Interviewer: A tyrosine on a loop of the target, the probable chemoreceptor glutamine deamidase CheD from unclassified Lachnospiraceae, meets both helices of a 64-residue minibinder.

The target is: MSDSIIKVNMADIKICRPPDMLKTLGLGSCVGVVIYDKRSHISGMAHIMLPDSKYINDKENIVTETNRAKFADTAIADMVEMLIKEGAKKHNLVAKIAGGAHMYMYGTYDNQIMHVGERNIEAVEYCLKKLNIKILAKDVGGNYGRTIIFDPEKCILHIRSAQKKNIEI

The starting binder is: NKERIVELLQKIADDNESGMKNVIEILEIIKGKDPDMEVSLQKLYLEMLPAYFLARAAKEEVEQ

Predicted structure:
């Protein structure tokens, strides 16, 4: 029996334990990253929007206040630390990911921002590999939005979209 | 009621899509000509994109 669904907003990280579940809406080009301890089922979800803080522009030398959960590199590092503080064991951590859609192009503007979904997927996969966290399943890319719910009791990531029926990974 | 909420969420998504199309058109016009404006509009596009998908996702939640 799941008694609580914890909402993970854009650029946010939440941790849970069974029977609570983690949910995030509106994964277009954003990537939902679930990392969980395969033994204890202590789990985290992040809603990552950009690959890193320098993705857009470093020409202006603008000092921005870091929203660490917005970027793949800082969000994944922080989520691992949060999981360990909650009692997860680093060597038990595994991941499931979803999102990173590509919108069809409007016009002919040739810039990497038109491919941010792909860049998010690449960044998430790179960061998880660097931390030796195996990705057990993924549902990434496409041209449609996703809503995901992670059930840590069963370690199942439920994925819903208007174009593809509900799937479980 | 549910039907009105669905209608309004679709309108929000449509308005965001139209805005993104306009931003892309401006970016194509000014590419290489106004670097500061180009960066500003790139940021705007990247902020509009998640709003568009969130509106669509909220509509789907209500439709269920």
């Amino acid at each position: 029996m799941s008694d609580s669904i914890i909402k993970v907003n854009m650029a946010d990280i939440k941790i849970c334990r069974p029977p609570d579940m983690l949910k995030t809406l509106g994964l277009g080009s954003c990537v939902g990253v679930v990392i969980y301890d395969k033994r204890s089922h202590i789990s985290g979800m992040a809603h990552i929007m950009l690959p890193d803080s320098k993705y857009i522009n470093d020409k202006e030398n603008i000092v921005t206040e870091t929203n660490r959960a917005k970027f793949a590199d800082t969000a994944i590092a922080d989520m691992v630390e949060m999981l360990i503080k909650e009692g997860a064991k680093k060597h038990n951590l595994v991941a499931k990911i979803a999102g990173g859609a590509h919108m069809y192009m409007y016009g002919t503007y040739d810039n990497q921002i038109m491919h941010v979904g792909e860049r998010n997927i690449e960044a998430v996969e790179y960061c998880l590999k660097k931390l030796n966290i195996k990705i057990l399943a993924k549902d990434v890319g496409g041209n449609y939005g996703r809503t995901i719910i992670f059930d840590p009791e069963k370690c199942i990531l439920h994925i819903r979209s208007a174009q593809k029926k509900n799937i479980e990974i | 009621n549910k039907e009105r909420i669905v209608e309004l969420l679709q309108k929000i998504a449509d308005d965001n899509e139209s805005g993104m199309k306009n931003v892309i058109e401006i970016l194509e016009i000014i590419k290489g000509k106004d670097p500061d404006m180009e960066v500003s509009l790139q940021k705007l596009y990247l902020e509009m994109l998640p709003a568009y998908f969130l509106a669509r996702a909220a509509k789907e939640e209500v439709e269920q």

How do they fit together?

Designer: Every structure and binding outcome here is computed, not measured. Binder helix 1 follows the loop carrying that tyrosine, Y109, while helix 2 runs from the target's I113 past M103 to K23. Each design is compared with the baseline, the best binder so far.

Interviewer: What does the replacement Y45I do in helix 2?

Designer: The binder's Y45 rests against target I113 and M114, and replacing it is predicted to impair binding. Isoleucine reaches only I113, and its branching near the backbone may suit this helix poorly.

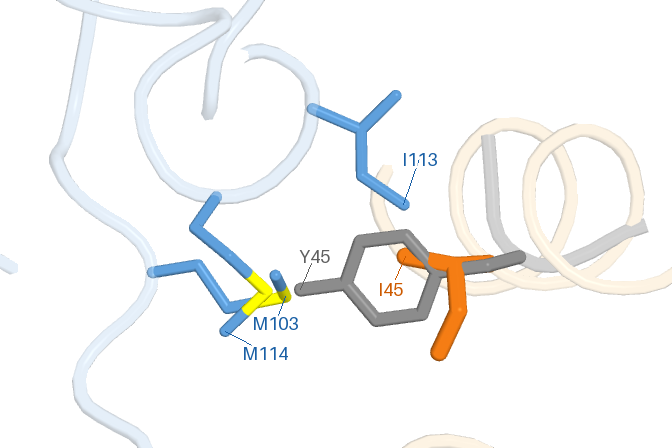
Y45I beside target M103, I113 and M114, with the old side chain gray, the new one orange and target residues blue. Dashes in these pictures mark polar contacts in a single prediction; the text follows the consensus of the predictions, so the two can differ.

Interviewer: What about L46Y, A57V, E60M and E61Q?

Designer: Binder L46 nestles among target Y55, I56, I113 and V116. Further along, A57 grazes target L25, E60 meets A162, and E61 forms salt bridges with K23 and R160. Predicted affinity is far lower, with no reliable pose. Crowding or lost charge pairing could be responsible.

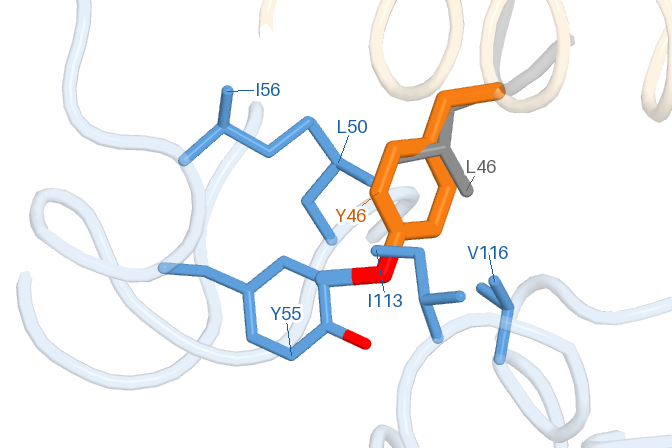
L46Y among target Y55, I56, I113 and V116.

Interviewer: And L49E with V62A?

Designer: In helix 2, L49 touches target M103, while V62 has no lasting contact. The pair is predicted to improve binding and enters the baseline. E49 hydrogen bonds to the side chain and backbone of target S29, a plausible source of the gain, though neither replacement is tested alone.

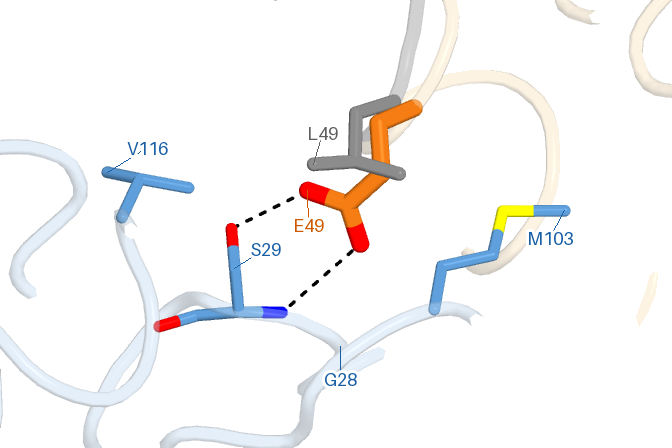
L49E near target G28, S29 and M103.

Interviewer: How does L46K fare?

Designer: The leucine lies against target I56, I113 and V116. With lysine, this is a far poorer predicted binder. Only the I113 contact survives at that position, probably because a charge is costly among hydrophobic side chains.

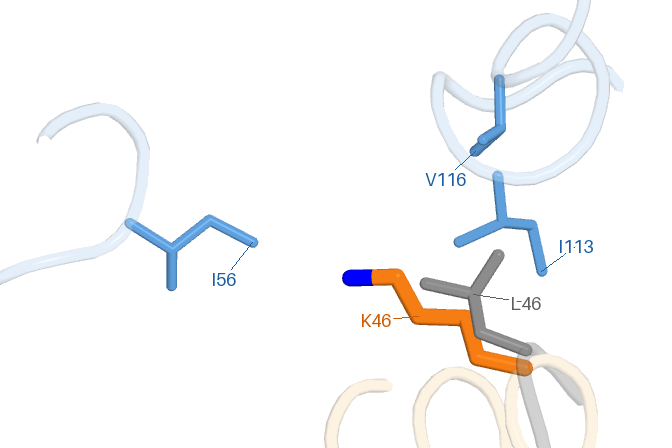
L46K with target I56, I113 and V116.

Interviewer: Suppose I24W, E28D, Y52S and E61K come together?

Designer: In helix 1, I24 touches target M114 and E28 hydrogen bonds to the T108 backbone. In helix 2, Y52 meets target M103 and E61 pairs with K23 and R160. Predicted affinity is much lower, and no dependable pose emerges. Lysine facing positive charges is one possible cause.

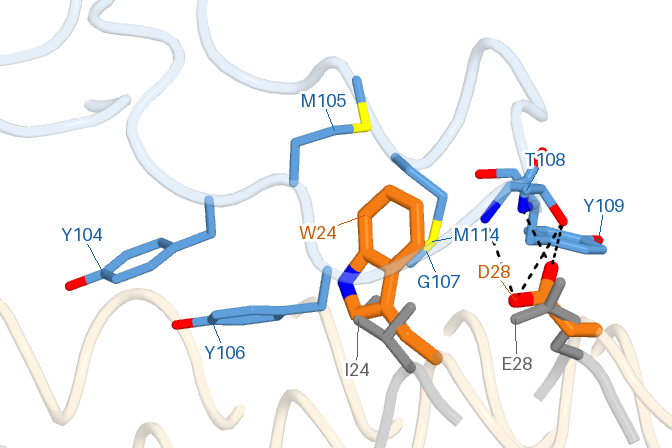
I24W and E28D near target T108, Y109 and M114.

Interviewer: What of Q42E, K43R, E49I and F53W?

Designer: Binder Q42 and E49 hydrogen bond to target Y109 and S29 respectively, K43 pairs with target D58, and F53 covers target G26, G28, M103 and G145. The set is predicted to impair binding severely. Without a trustworthy pose, no single replacement can be blamed.

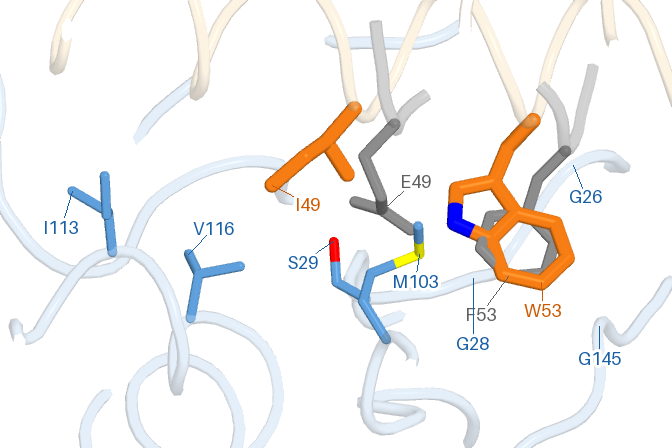
F53W and E49I near target G26, G28, S29 and M103.

Interviewer: And E17V, K21E, E38L and E49Y?

Designer: Binder E17 skims target M103 and M105, K21 touches M105 and Y106, and the binder's E38 and E49 hydrogen bond to target Y109 and S29. This is a much poorer predicted binder, with no convincing placement. Giving up those hydrogen bonds may contribute.

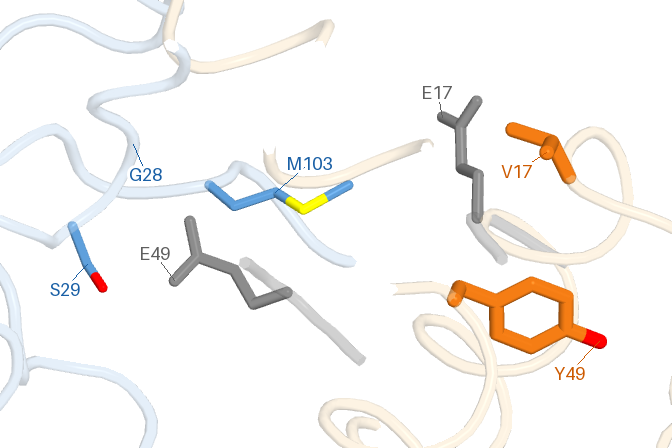
E49Y and E17V, laid onto the baseline's pose, near target G28, S29 and M103.

Interviewer: What happens when L46Y accompanies F53L?

Designer: L46 occupies the hydrophobic patch around target I113, and F53 covers the target's glycines. Predicted affinity is far lower, and the pose is uncertain. Both designs containing L46Y fare badly, hinting that tyrosine fits poorly, but neither isolates it.

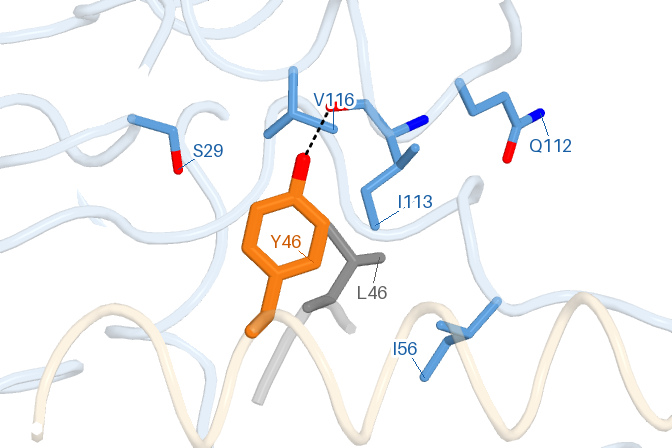
L46Y beside target I56, I113 and V116.

Interviewer: How about L46S, Y52L, A57E and E60Q?

Designer: L46 sits in that same patch, while Y52 touches target M103, A57 brushes L25, G26 and T147, and E60 meets A162. Together they are predicted to impair binding greatly, leaving no reliable pose. Serine is perhaps too small and polar for the patch.

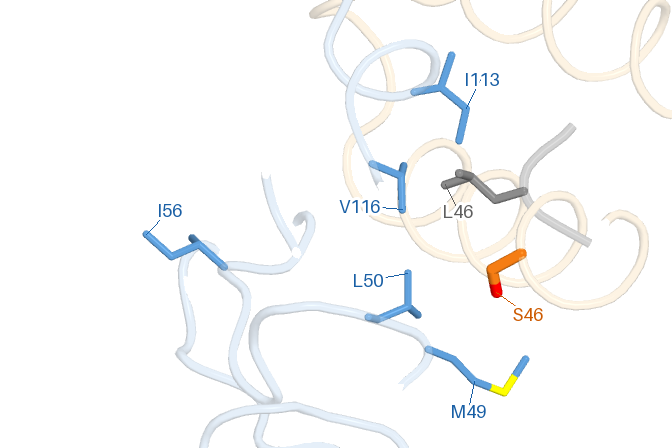
L46S among target I56, I113 and V116.

Interviewer: What does F53W do alone?

Designer: The phenylalanine lies over target G26, G28, M103 and G145. Tryptophan makes a better predicted binder and joins the baseline. It trades the G26 contact for target Y144. Glycines leave backbone exposed, which a broader ring may cover well. The earlier loss involving F53W therefore probably reflects its companions or the combination.

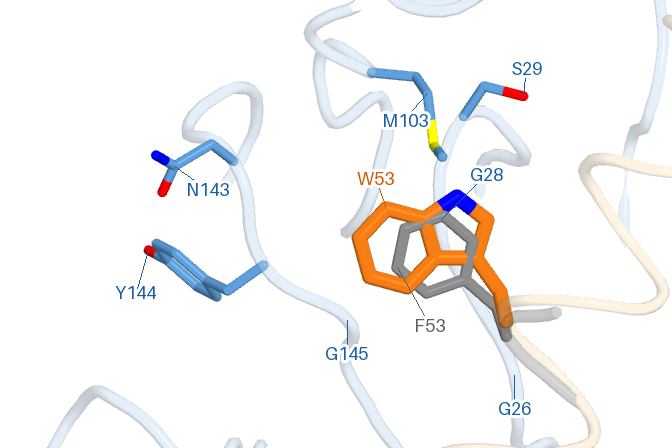
F53W with target G28, M103, Y144 and G145.

Interviewer: And D15N, N16F, E17K and Y45L?

Designer: In helix 1, D15 and N16 have no steady partners, and E17 only grazes target M103 and M105. Binder Y45 contacts target M105, I113 and M114. Predicted affinity is higher, so all four carry forward. K17 reaches target Y104 and Y106, L45 meets target M103, and binder K31 gains a salt bridge to D110. Any of these could help.

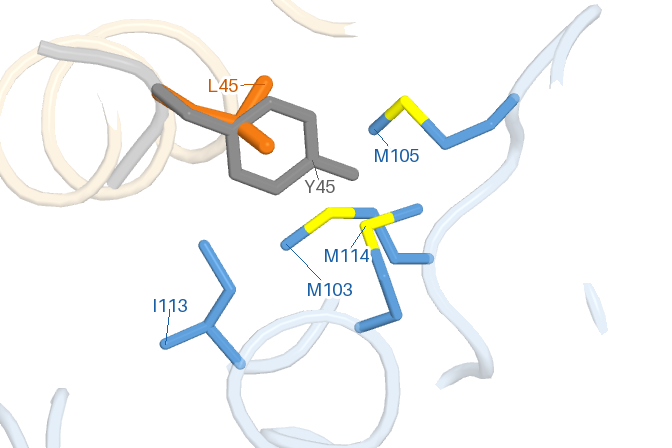
Y45L near target M103, M105, I113 and M114.

Interviewer: What follows from I24S with L46V?

Designer: I24 touches target G107 and M114, and L46 contacts target Y55, I56, I113 and V116. The result is a far poorer predicted binder. Serine meets target Y106 instead, and valine reaches only L50 and I113. The shorter side chains probably leave hydrophobic surface uncovered.

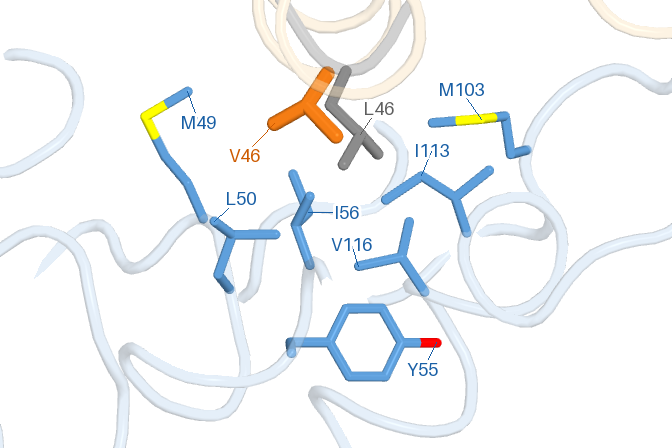
L46V among target L50, Y55, I56, I113 and V116.

Interviewer: Does R56K change anything?

Designer: R56, in helix 2, has no persistent target contact. Predicted affinity is about the same, and the baseline stays. Lysine finds no partner either, which likely explains it.

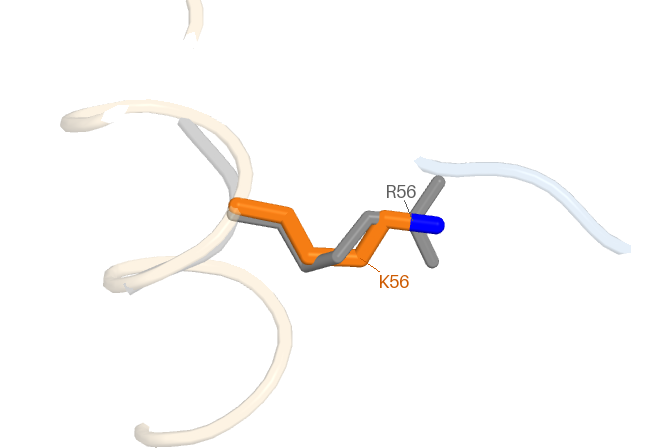
R56K, with no target residue close enough to draw.

Interviewer: What about M20F, E28L, K31M and L46M?

Designer: M20 now lacks a steady contact, E28 hydrogen bonds to the target's Y109 backbone, K31 in the binder's loop pairs with target D110, and L46 fills its patch. These replacements are predicted to impair binding sharply. F20 gains target M103, Y104 and M114, but L28 and M31 merely touch Y109, and M46 loses Y55 and I56. Added hydrophobic contact apparently cannot offset the losses.

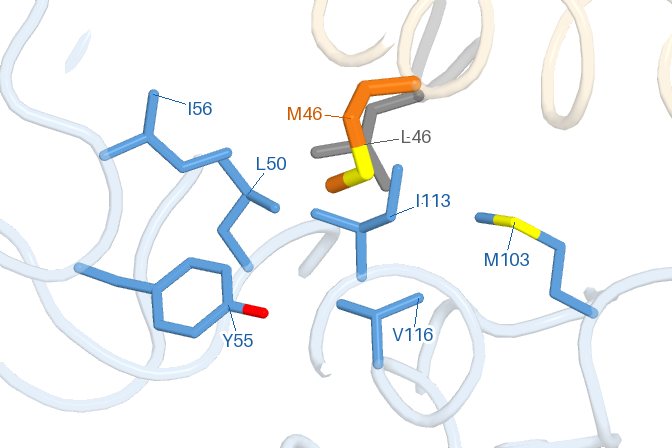
L46M near target Y55, I56, M103 and I113.

Interviewer: And N22D with I26A?

Designer: Neither helix 1 residue steadily touches the target. Predicted binding is essentially unchanged, so neither replacement is kept. The new side chains also stay clear of the target, presumably why they matter little.

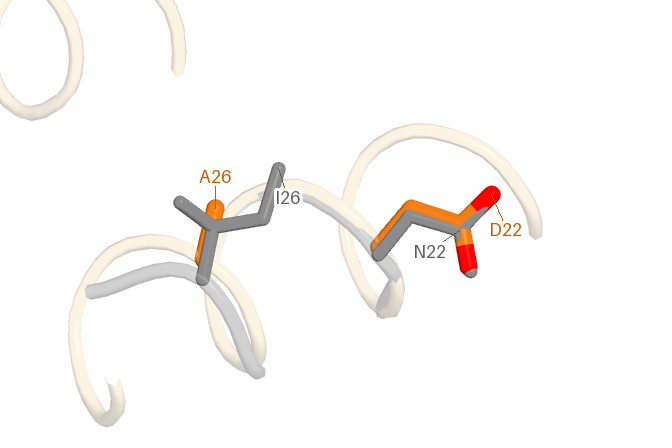
N22D and I26A, with no target residue near enough to show.

Interviewer: How do V39I and L54P fare?

Designer: V39 rests on target D58, and L54 brushes target M10, L25 and G26. Predicted affinity is much lower. I39 loses its contact, while P54 meets G26. Proline lacks a backbone hydrogen bond donor and may distort helix 2.

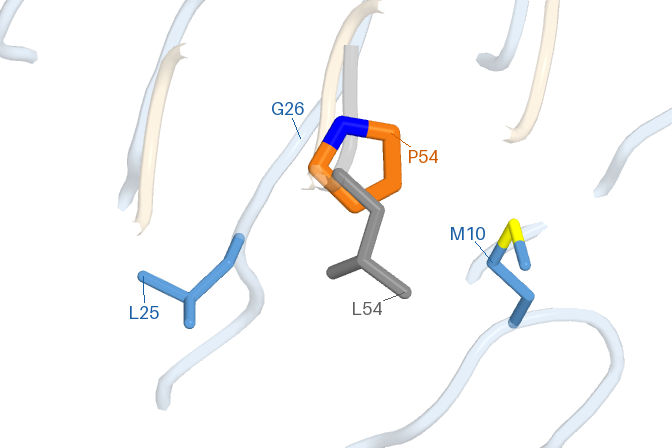
L54P beside target M10, L25 and G26.

Interviewer: What of P50A and E61L?

Designer: P50 sits against target M10, C30 and M49, while E61 pairs with target K23 and touches L25. This design is a far poorer predicted binder. Alanine retains only M10, and L61 has no stable partner. Lost packing, the missing salt bridge or both could explain it.

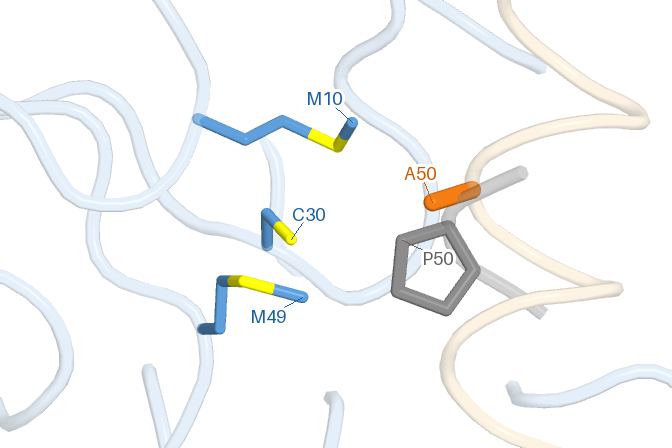
P50A with target M10, C30 and M49.

Interviewer: And I24D, E28D, L54M and A57M?

Designer: I24 meets target G107 and M114, E28 holds T108 and Y109, and the binder's L54 and A57 lie by target L25. The combination is predicted to impair binding heavily. The binder shifts: both aspartates only graze target Q112, M54 brushes M10, and M57 reaches G26, G145 and R146. Short, charged side chains may loosen helix 1 from the target loop.

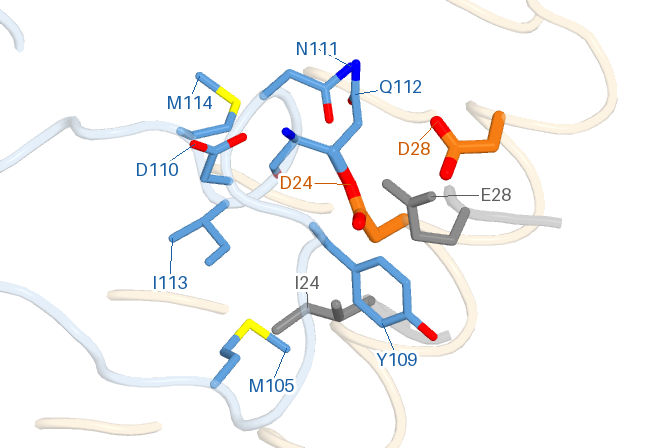
I24D and E28D near target Y109, Q112, I113 and M114.

Interviewer: What happens with I24S, K31H, E38F and K43R?

Designer: I24 touches target G107 and M114, E38 hydrogen bonds to target Y109, and binder K31 and K43 pair with target D110 and D58. Predicted affinity is far lower. S24 skims target M105, H31 and F38 lose steady contact, and R43 keeps only target I56. The network around Y109 seems to unravel.

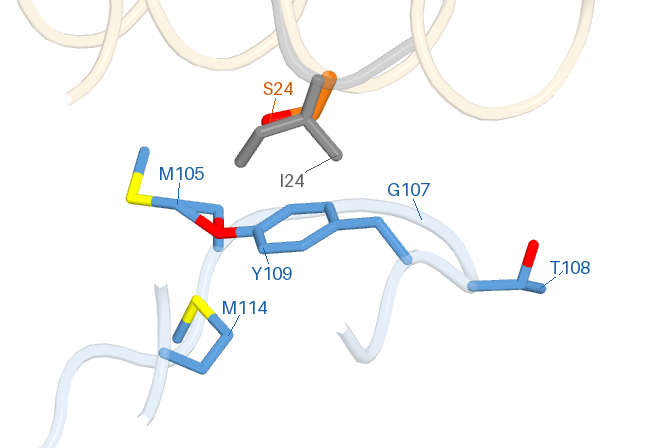
I24S near target M105, G107, Y109 and M114.

Interviewer: Which design comes out best overall?

Designer: The one carrying D15N, N16F, E17K, Y45L, L49E, F53W and V62A. It is a far better predicted binder than the start, with a confidently modelled interface.

Its sequence is: NKERIVELLQKIADNFKSGMKNVIEILEIIKGKDPDMEVSLQKLLLEMEPAYWLARAAKEEAEQ

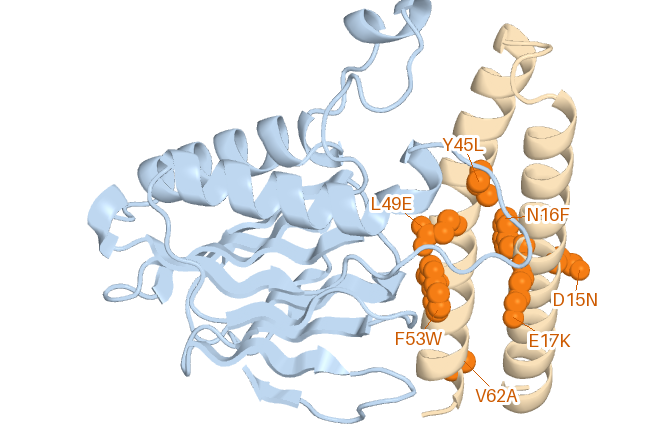
The final complex, with the target pale blue, the binder pale orange and side chains that differ from the start as orange spheres.

Interviewer: So what does this target want from a binder?

Designer: The predictions favor leucine at binder position 46, against target Y55, I56, I113 and V116, and tryptophan at 53 over the target's glycines. Evidence from combined replacements is less direct, but supports glutamate at 49 for target S29, proline at 50 by target M10, C30 and M49, and hydrophobic isoleucine at 24 against target M114. Binder K17 and L45 are favored as part of a group.

Around that core, the predictions favor polar partners: binder E28, E38 and Q42 hydrogen bonding to target Y109, and binder K31, K43 and E61 pairing with target D110, D58 and K23. They argue against lysine at 46 and isoleucine at 45 and, less certainly, against other replacements at 46, small polar residues at 24, proline at 54, and trading those polar partners for hydrophobic ones.